# Mutating a nanobody against a Thalassobaculum PAS domain-containing protein

An arginine sits in a loop of the target, a PAS domain-containing protein from Thalassobaculum, where the starting nanobody meets it with both framework and CDR3 side chains. Nothing here is measured: all structures and binding effects are computational predictions.

Target sequence: MTCSPRARPTIASPRLQALYAYWNKQRGGRRMPSRADFDPIDIPRLLPNLILMDVEPGTGRLKVRVAGTTVVEMYGSDYTGRYLDEIEFGDRRAAVLHDYTTCLETRQPYVSEHSFWTDREITYRIERVILPLSDDGETVSHLVSGLEFDTTG

Starting nanobody: QVQLQESGGGLVQAGGSLRLSCTYSGQIGLNYVLGWFRQAPGKERETVATIMVYNGGTQYADAVKGRFTISRDNAKDTVYLEMNSLKPEDTAVYYCASIKMANGKPVEENWGQGTQVTVSS

In silico complex, binder last:
Amino acid sequence: MTCSPRARPTIASPRLQALYAYWNKQRGGRRMPSRADFDPIDIPRLLPNLILMDVEPGTGRLKVRVAGTTVVEMYGSDYTGRYLDEIEFGDRRAAVLHDYTTCLETRQPYVSEHSFWTDREITYRIERVILPLSDDGETVSHLVSGLEFDTTG
Amino acid sequence: QVQLQESGGGLVQAGGSLRLSCTYSGQIGLNYVLGWFRQAPGKERETVATIMVYNGGTQYADAVKGRFTISRDNAKDTVYLEMNSLKPEDTAVYYCASIKMANGKPVEENWGQGTQVTVSS
Repeated sequence: MTCSPRARPTIASPRLQALYAYWNKQRGGRRMPSRADFDPIDIPRLLPNLILMDVEPGTGRLKVRVAGTTVVEMYGSDYTGRYLDEIEFGDRRAAVLHDYTTCLETRQPYVSEHSFWTDREITYRIERVILPLSDDGETVSHLVSGLEFDTTG
Repeated sequence: QVQLQESGGGLVQAGGSLRLSCTYSGQIGLNYVLGWFRQAPGKERETVATIMVYNGGTQYADAVKGRFTISRDNAKDTVYLEMNSLKPEDTAVYYCASIKMANGKPVEENWGQGTQVTVSS
């Protein structure tokens, strides 16, 4: 048995753990799987919680290509066709952009959790797993993120 | 559009139990939080317990933790508050509410008319 010791990202959501496992399986020994390796038919239960983003050549800007139905409902808006840097995330904007650009720059999975408090004392939590895809093995061509929603109190 | 109606309030002695019911109608989606809130005379309305439609996750105010339980019956479009070990401090008008959340912010709130709970010593 060959073993490559490495830190595995800490992911709380079982759904997002499954997403990471799929991404890791599809890449094999490569740094990143290709877009073609990431096949929706393999993961139908995960699709509602995913966002697929195109990395615009030349600029590196991230454009939402498709957002899953659960994401659309939980965000209250469908951001398909929008650039990530143009979406109003309020106080979380800088943190959300940092999460995605870190994944883009490192070409490694990135995991984050954002928690916030509402006026009604509802603690709301978003866990995000961001996974890079590459069609040439070097340049990130797409990002896939999975989102999980919860309340903690 | 979401309409809520509370029932089950009343007078109960300290140490007793009471079950509040809230029947709701209208469109309830994954991004809603349902909950019980209360307001004692001269005080601000405070959160008692909430349940997230998305995954059934619950939160409780510290003052009621271990004594109160929120639950939801999807088949009856009803949310419940089971109140045990009641104290005079629990005396308040209890409100059922639905709160639509979008991107972590409340964007719509719907409130019931309230039901009085009085806990006598």

Numbering is sequential along each chain and follows no antibody scheme. The arginine is target Arg120, which forms a salt bridge with binder Glu109. Elsewhere, CDR1 lies against the target helix carrying Glu73 and Met74, and CDR2 reaches the strand carrying Glu148 to Thr152. Each trial mutates the incumbent, the best design so far, and is compared with it.

## Trial 1: N31R+N55H

With N31R+N55H, the binder is predicted to bind far less readily. In CDR1, Asn31 hydrogen-bonds to the backbone of target Glu73 and packs against Glu73 and Met74. In CDR2, Asn55 hydrogen-bonds to target Asp150. The mutant has no reliable binding pose. Both replacements are larger and may not fit where the short amides do, but their effects cannot be separated.

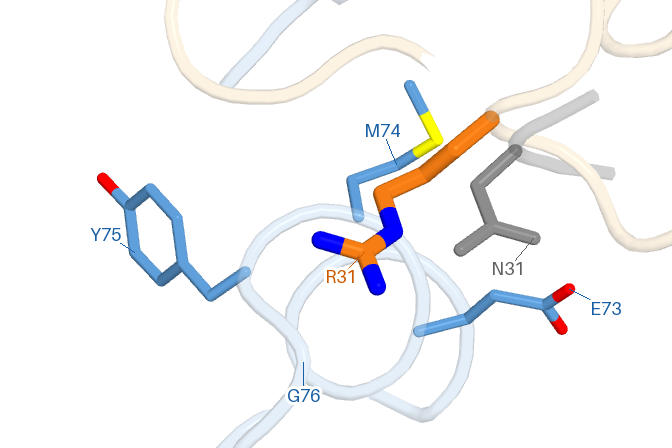
N31R beside target Glu73, Met74, Tyr75 and Gly76, with the old side chain gray, the new one orange and target residues blue. Only one of the repeated predictions is pictured each time, with dashes for its possible hydrogen bonds; a bond that most other predictions lack is treated as absent in the text.

## Trial 2: N31H+Y54I

N31H+Y54I is a large predicted regression from the incumbent. Tyr54 in CDR2 hydrogen-bonds to target Arg15, Asn49 and Glu148 while packing against Thr70, Met74 and Phe149. Isoleucine has neither its reach nor its hydroxyl, and histidine puts a ring in place of the Asn31 amide. Either could explain why the model cannot place this binder with confidence.

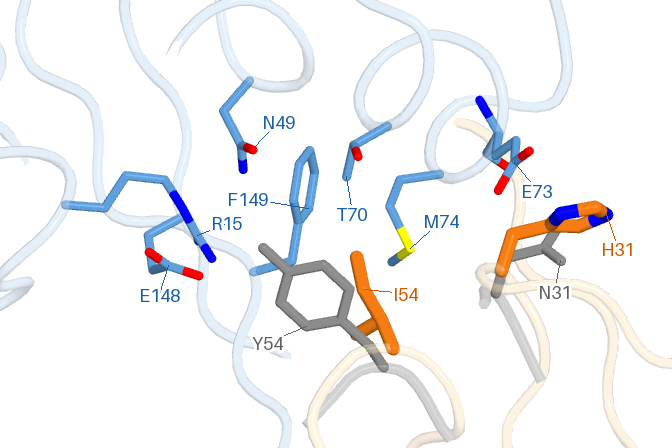
Y54I and N31H with target Arg15, Asn49, Thr70, Glu73, Met74, Glu148 and Phe149.

## Trial 3: L30K+N31K

Predicted affinity after L30K+N31K is sharply reduced. Leu30 in CDR1 packs on target Glu73 and hydrogen-bonds to it through its own backbone. Lysines might seem good partners for that glutamate, yet no dependable pose emerges. Opposite charge evidently does not make up for what the pair disturbs.

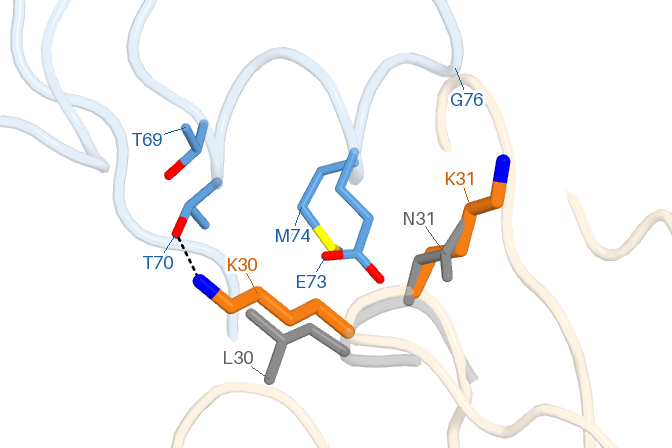
L30K and N31K with target Thr69, Thr70, Glu73, Met74 and Gly76.

## Trial 4: K105R

Following K105R, the binder is expected to bind about as tightly as the incumbent. Lys105 in CDR3 has no stable target contact, whereas arginine forms a salt bridge with Asp91 in a target loop. An exposed ion pair often gains little over leaving both charges in water, which may apply here. The mutation is set aside.

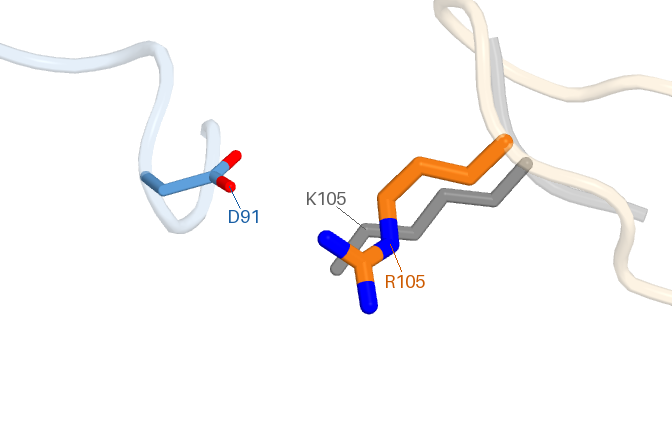
K105R with target Asp91.

## Trial 5: L30K

L30K yields a binder predicted to grip about as firmly as the incumbent. Lys30 preserves leucine's backbone hydrogen bond and packing with target Glu73 and adds a hydrogen bond to Thr70. Binder Asn55 also picks up the backbone of target Phe149. These additions bring no net benefit, so Leu30 stays. Since this lysine is tolerated, the loss in trial 3 probably comes from N31K, alone or in combination.

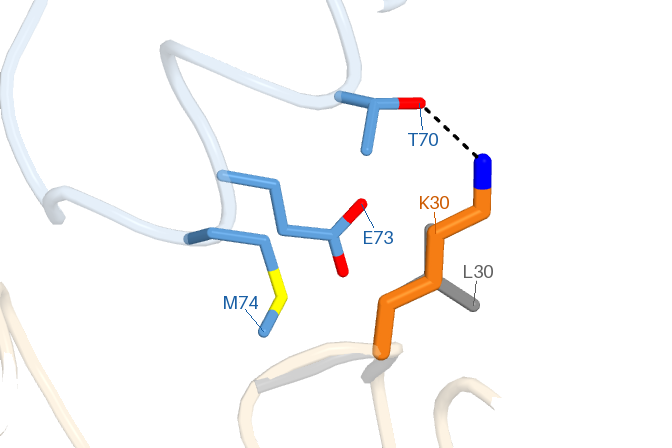
L30K with target Thr70, Glu73 and Met74.

## Trial 6: L30N+A102W

The L30N+A102W binder underperforms the incumbent in the prediction. Asn30 keeps the contacts with target Glu73 and adds a hydrogen bond. In CDR3, Ala102 only grazes the target, while tryptophan packs against Tyr75, Glu88 and Phe89 and bonds to the Tyr75 backbone.

Binder Asn103 gains a hydrogen bond to the target Phe89 backbone and binder Lys105 pairs with Asp91, but Asn103 loses its backbone-to-backbone bond with target Met74. The bulky ring may displace CDR3, although L30N could share the blame.

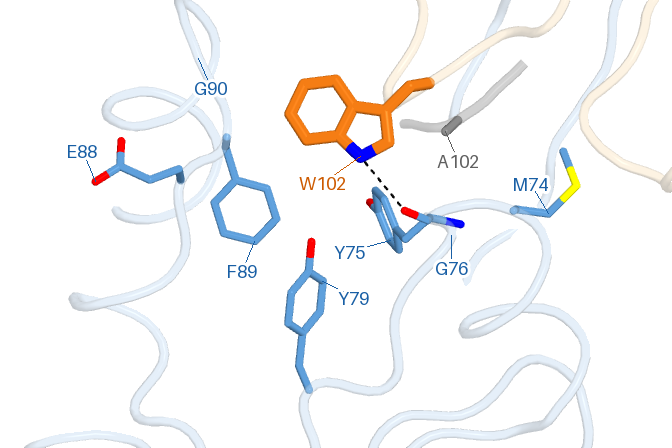
A102W with target Met74, Tyr75, Gly76, Tyr79, Glu88, Phe89 and Gly90.

## Trial 7: L30F

With L30F, the modelled binder engages the target less readily. Leucine's contacts with target Glu73 give way to an uncertain pose. Position 30 accepts a flexible lysine, so a rigid aromatic ring may be the wrong shape beside this helix.

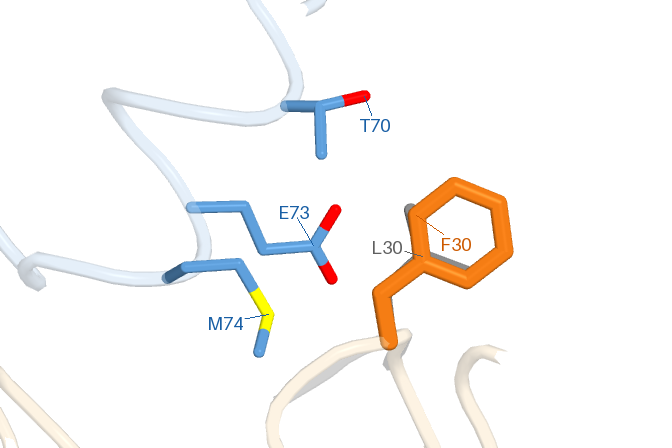
L30F with target Thr70, Glu73 and Met74.

## Trial 8: L30R+Y54K

L30R+Y54K marks a steep computed regression, with no credible pose. Arginine replaces the leucine resting on target Glu73. Lysine at binder position 54 could in principle pair with target Glu148, but it would also approach the positive Arg15 and offers no ring to Met74 and Phe149. Losing the tyrosine is a plausible cause, though it is not isolated here.

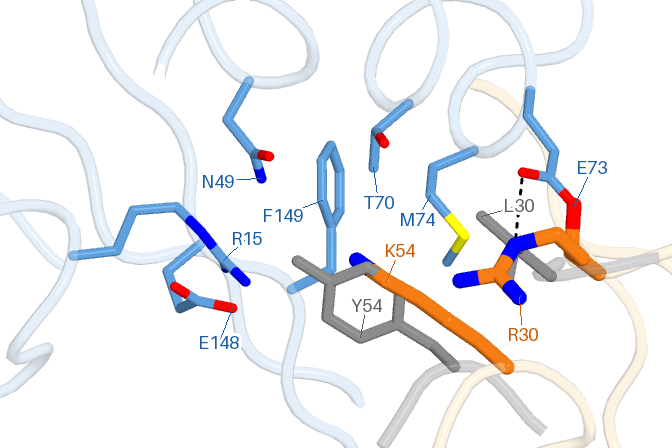
Y54K and L30R with target Arg15, Asn49, Thr70, Glu73, Met74, Glu148 and Phe149.

## Trial 9: L30E+P106K

Computed affinity after L30E+P106K is essentially unchanged. Glu30 retains leucine's contacts and hydrogen-bonds to target Thr70, but brings a like charge close to Glu73. In CDR3, position 106 trades proline's packing on target Thr118 for a lysine salt bridge with Asp119.

Binder Asn55 gains a bond to the target Phe149 backbone, while binder Tyr54, Ile99 and Asn103 lose contact with target Met74, Arg120 and Arg92, respectively. Gains and losses appear to cancel, and the starting design remains the incumbent.

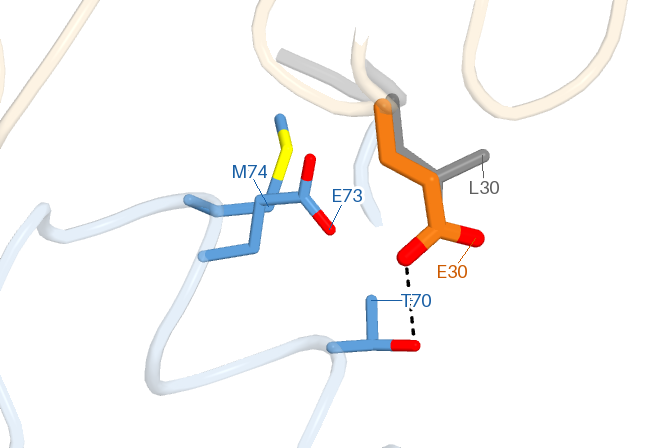
L30E with target Thr70, Glu73 and Met74.

## Trial 10: K105R+E109D

Following K105R+E109D, the binder is predicted to bind more tightly, and both mutations are carried forward. Asp109 keeps the salt bridge to target Arg120 with a shorter side chain, while Arg105 only brushes target Gly90 and Asp91. Framework Thr47 gains packing and hydrogen bonds with target Glu121, although binder Trp111 leaves Arg120 and binder Gln59 leaves target Gly153.

K105R alone is neutral, which points to E109D or to the combination. The shorter acid may let the target's Arg120 loop settle closer to the framework.

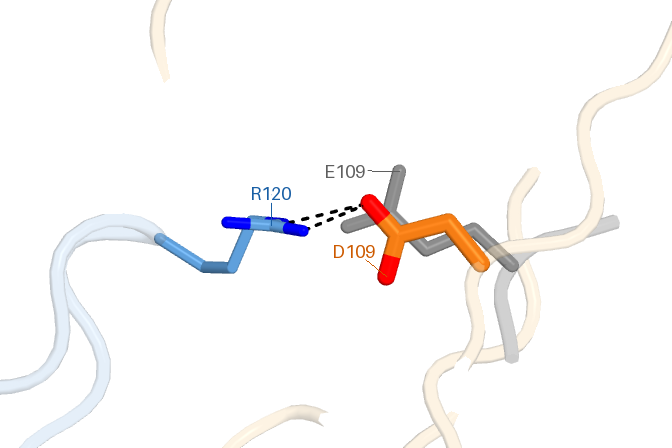
E109D with target Arg120.

## Trial 11: G29M+Y54H

G29M+Y54H yields a binder expected to grip far less firmly, and its pose is unresolved. Gly29 in CDR1 makes only glancing contact with target Glu73, and methionine adds bulk while restricting the backbone. Histidine keeps a ring at binder position 54 but is probably too short to link target Arg15, Asn49 and Glu148 as tyrosine does. Either mutation could be responsible.

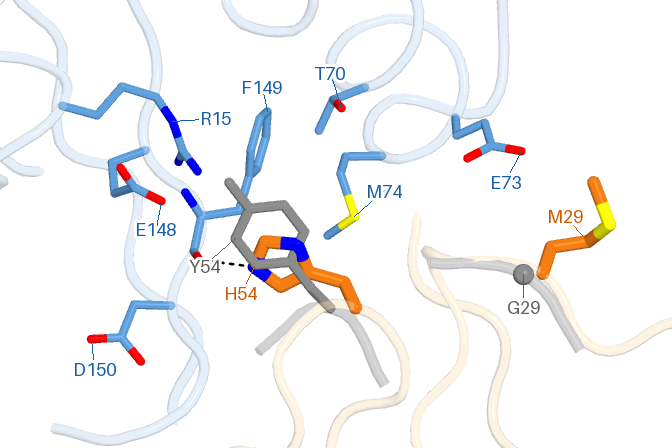
Y54H and G29M with target Arg15, Thr70, Glu73, Met74, Glu148, Phe149 and Asp150.

## Trial 12: Q59N

The Q59N binder is predicted to underperform the incumbent. Gln59 in CDR2 packs on target Thr123 and hydrogen-bonds to both its side chain and its backbone. Asparagine keeps only the side-chain bond, and binder Thr47 loses its packing on target Glu121. The amide seems to need glutamine's extra methylene to reach fully.

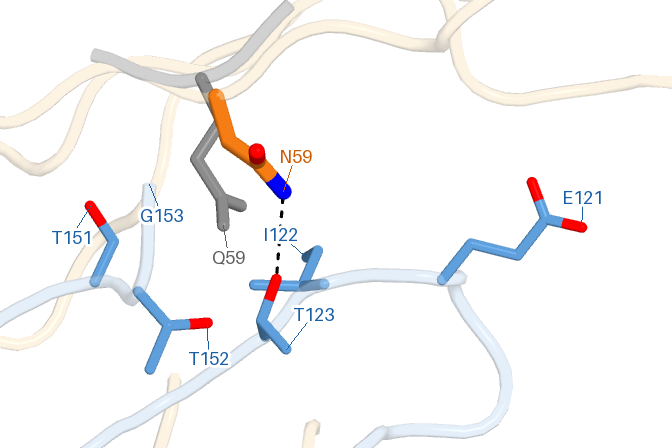
Q59N with target Glu121, Ile122, Thr123, Thr151, Thr152 and Gly153.

## Trial 13: M101F

With M101F, the binder is computed to bind more readily and becomes the incumbent. Met101 in CDR3 packs against target Tyr124, and phenylalanine covers both Tyr124 and Ile122. A broad, rigid ring probably suits this hydrophobic strand surface better than a flexible chain. The gain comes despite binder Val33 losing its packing on Ile122 and binder Gln59 losing a hydrogen bond to target Thr123.

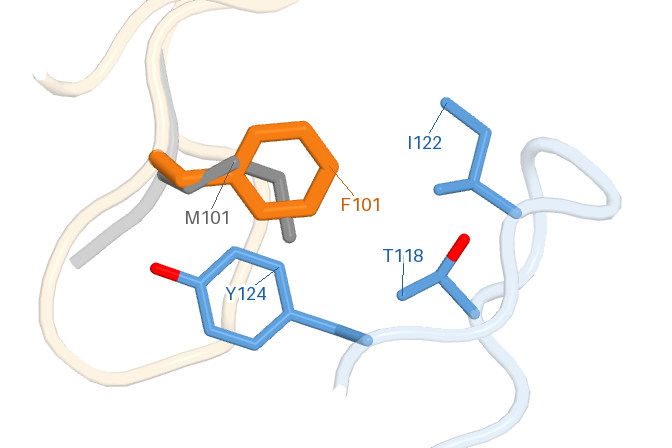
M101F with target Thr118, Ile122 and Tyr124.

## Trial 14: N55D

N55D is a severe predicted regression from the incumbent. Binder Asn55 hydrogen-bonds to target Asp150, and with aspartate the model finds no convincing pose. The two side chains are almost the same size, so the likely cause is chemical: a hydrogen-bond donor becomes a negative charge facing another acid.

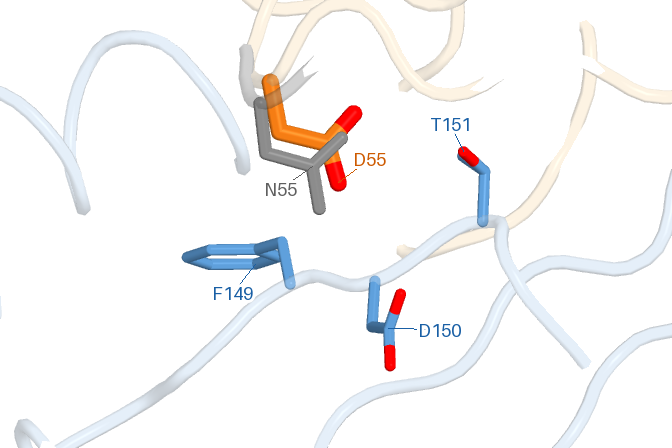
N55D with target Phe149, Asp150 and Thr151.

## Trial 15: G57H+N103S

Predicted affinity after G57H+N103S is improved, and both mutations are kept. Gly57 in CDR2 has no lasting contact, whereas histidine joins binder Asn55 in hydrogen-bonding to target Asp150. In CDR3, Ser103 gives up asparagine's contacts with target Phe89 and Arg92 but preserves the backbone bond to Met74 and the packing on Tyr75. The added partner for Asp150 is an attractive explanation, but neither mutation is tested alone.

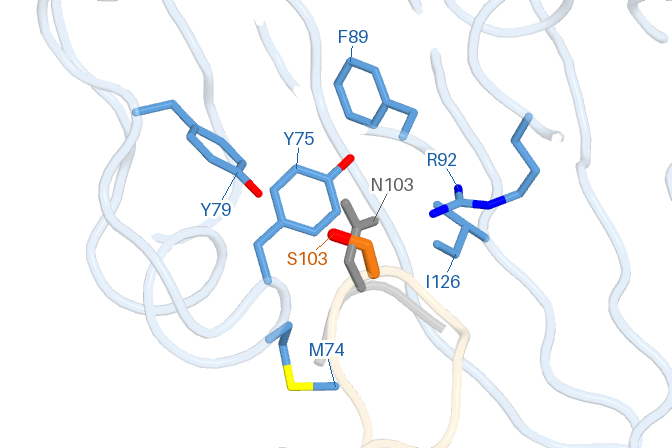
N103S with target Met74, Tyr75, Tyr79, Phe89, Arg92 and Ile126.

## Trial 16: L30Y+M52Y

Following L30Y+M52Y, the binder is expected to bind much less tightly, and no trustworthy pose remains. Met52 in CDR2 nestles among target Tyr124, Phe149, Asp150 and Thr151, where a stiff tyrosine may not fit. The other tyrosine replaces binder Leu30 against target Glu73, echoing the unfavorable L30F. Both are suspects.

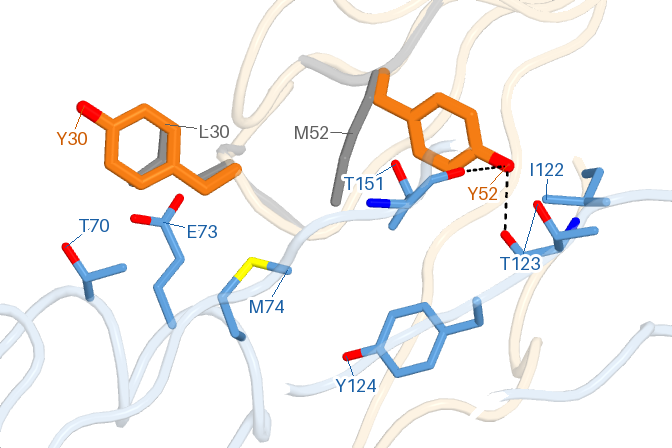
M52Y and L30Y with target Thr70, Glu73, Met74, Ile122, Thr123, Tyr124 and Thr151.

## Trial 17: V33S

V33S yields a binder with a much weaker predicted grip. Val33 in CDR1 only skims target Ile122 and Thr151, and serine makes no steady contact. Binder Gln59 exchanges its packing and backbone bond at Thr151 for a side-chain bond, and binder Thr47 stops packing on target Glu121. These small changes hardly explain so large a loss. Valine may instead support the binder's own loops.

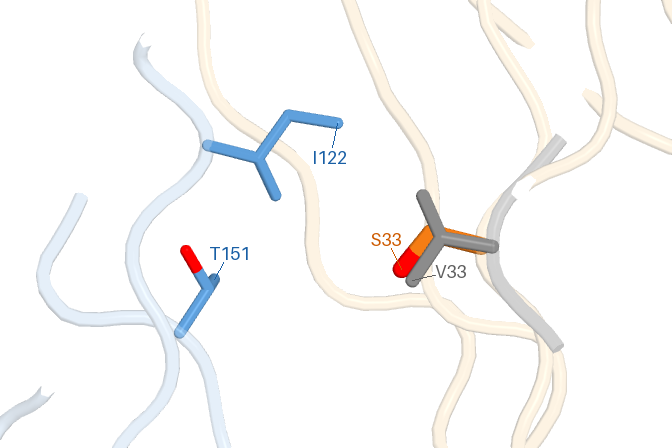
V33S with target Ile122 and Thr151.

## Trial 18: Y54L

The Y54L binder falls far short of the incumbent in the prediction. Leucine still packs on target Met74 and Phe149, but loses tyrosine's hydrogen bonds to Arg15, Asn49 and Glu148 and its packing on Thr70 and Glu148. Binder Thr47 also loses its packing on target Glu121, and binder Arg105 loses the salt bridge it makes with Asp91 in the incumbent.

New packing by binder His57 on target Asp150 and binder Phe101 on target Thr118 does not compensate. This single mutation suggests that the pocket needs tyrosine's reach and hydroxyl, consistent with the losses seen alongside isoleucine, lysine and histidine.

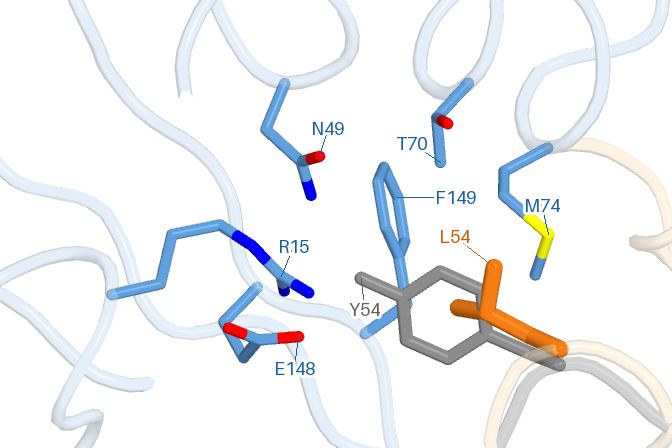
Y54L with target Arg15, Asn49, Thr70, Met74, Glu148 and Phe149.

## The final design

The best design is the incumbent from trial 15, carrying G57H+M101F+N103S+K105R+E109D. It is predicted to bind far better than the starting nanobody, with a confidently modelled interface.

Final sequence: QVQLQESGGGLVQAGGSLRLSCTYSGQIGLNYVLGWFRQAPGKERETVATIMVYNGHTQYADAVKGRFTISRDNAKDTVYLEMNSLKPEDTAVYYCASIKFASGRPVEDNWGQGTQVTVSS

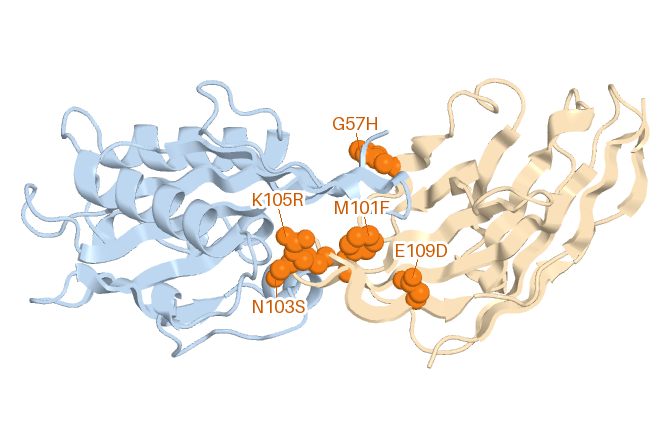
The whole final complex, with the target pale blue, the binder pale orange and side chains that differ from the start as orange spheres.

## What this target wants from a binder

In CDR2, the predictions favor tyrosine at binder position 54, with its ring against target Met74 and Phe149 and its hydroxyl among Arg15, Asn49 and Glu148. They favor hydrogen-bond donors facing target Asp150, supplied by binder Asn55 and His57, and the full reach of glutamine at position 59. Binder Met52 is best retained, although it is only changed within a pair.

In CDR3, they favor phenylalanine at position 101 over target Ile122 and Tyr124. The preferred design also pairs binder Asp109 with target Arg120, sets framework Thr47 against target Glu121, and keeps a backbone bond from position 103 to target Met74. In CDR1, they favor keeping Val33 and, less certainly, Asn31, whose larger replacements all occur in poorly performing pairs. Position 30 accepts leucine or lysine against target Glu73.

The predictions argue against an acid at binder position 55, an aromatic ring at 30, serine at 33, a shorter amide at 59 and any of the tested substitutes for Tyr54. An extra salt bridge or hydrogen bond, as with K105R or L30K alone, is no guarantee of tighter predicted binding.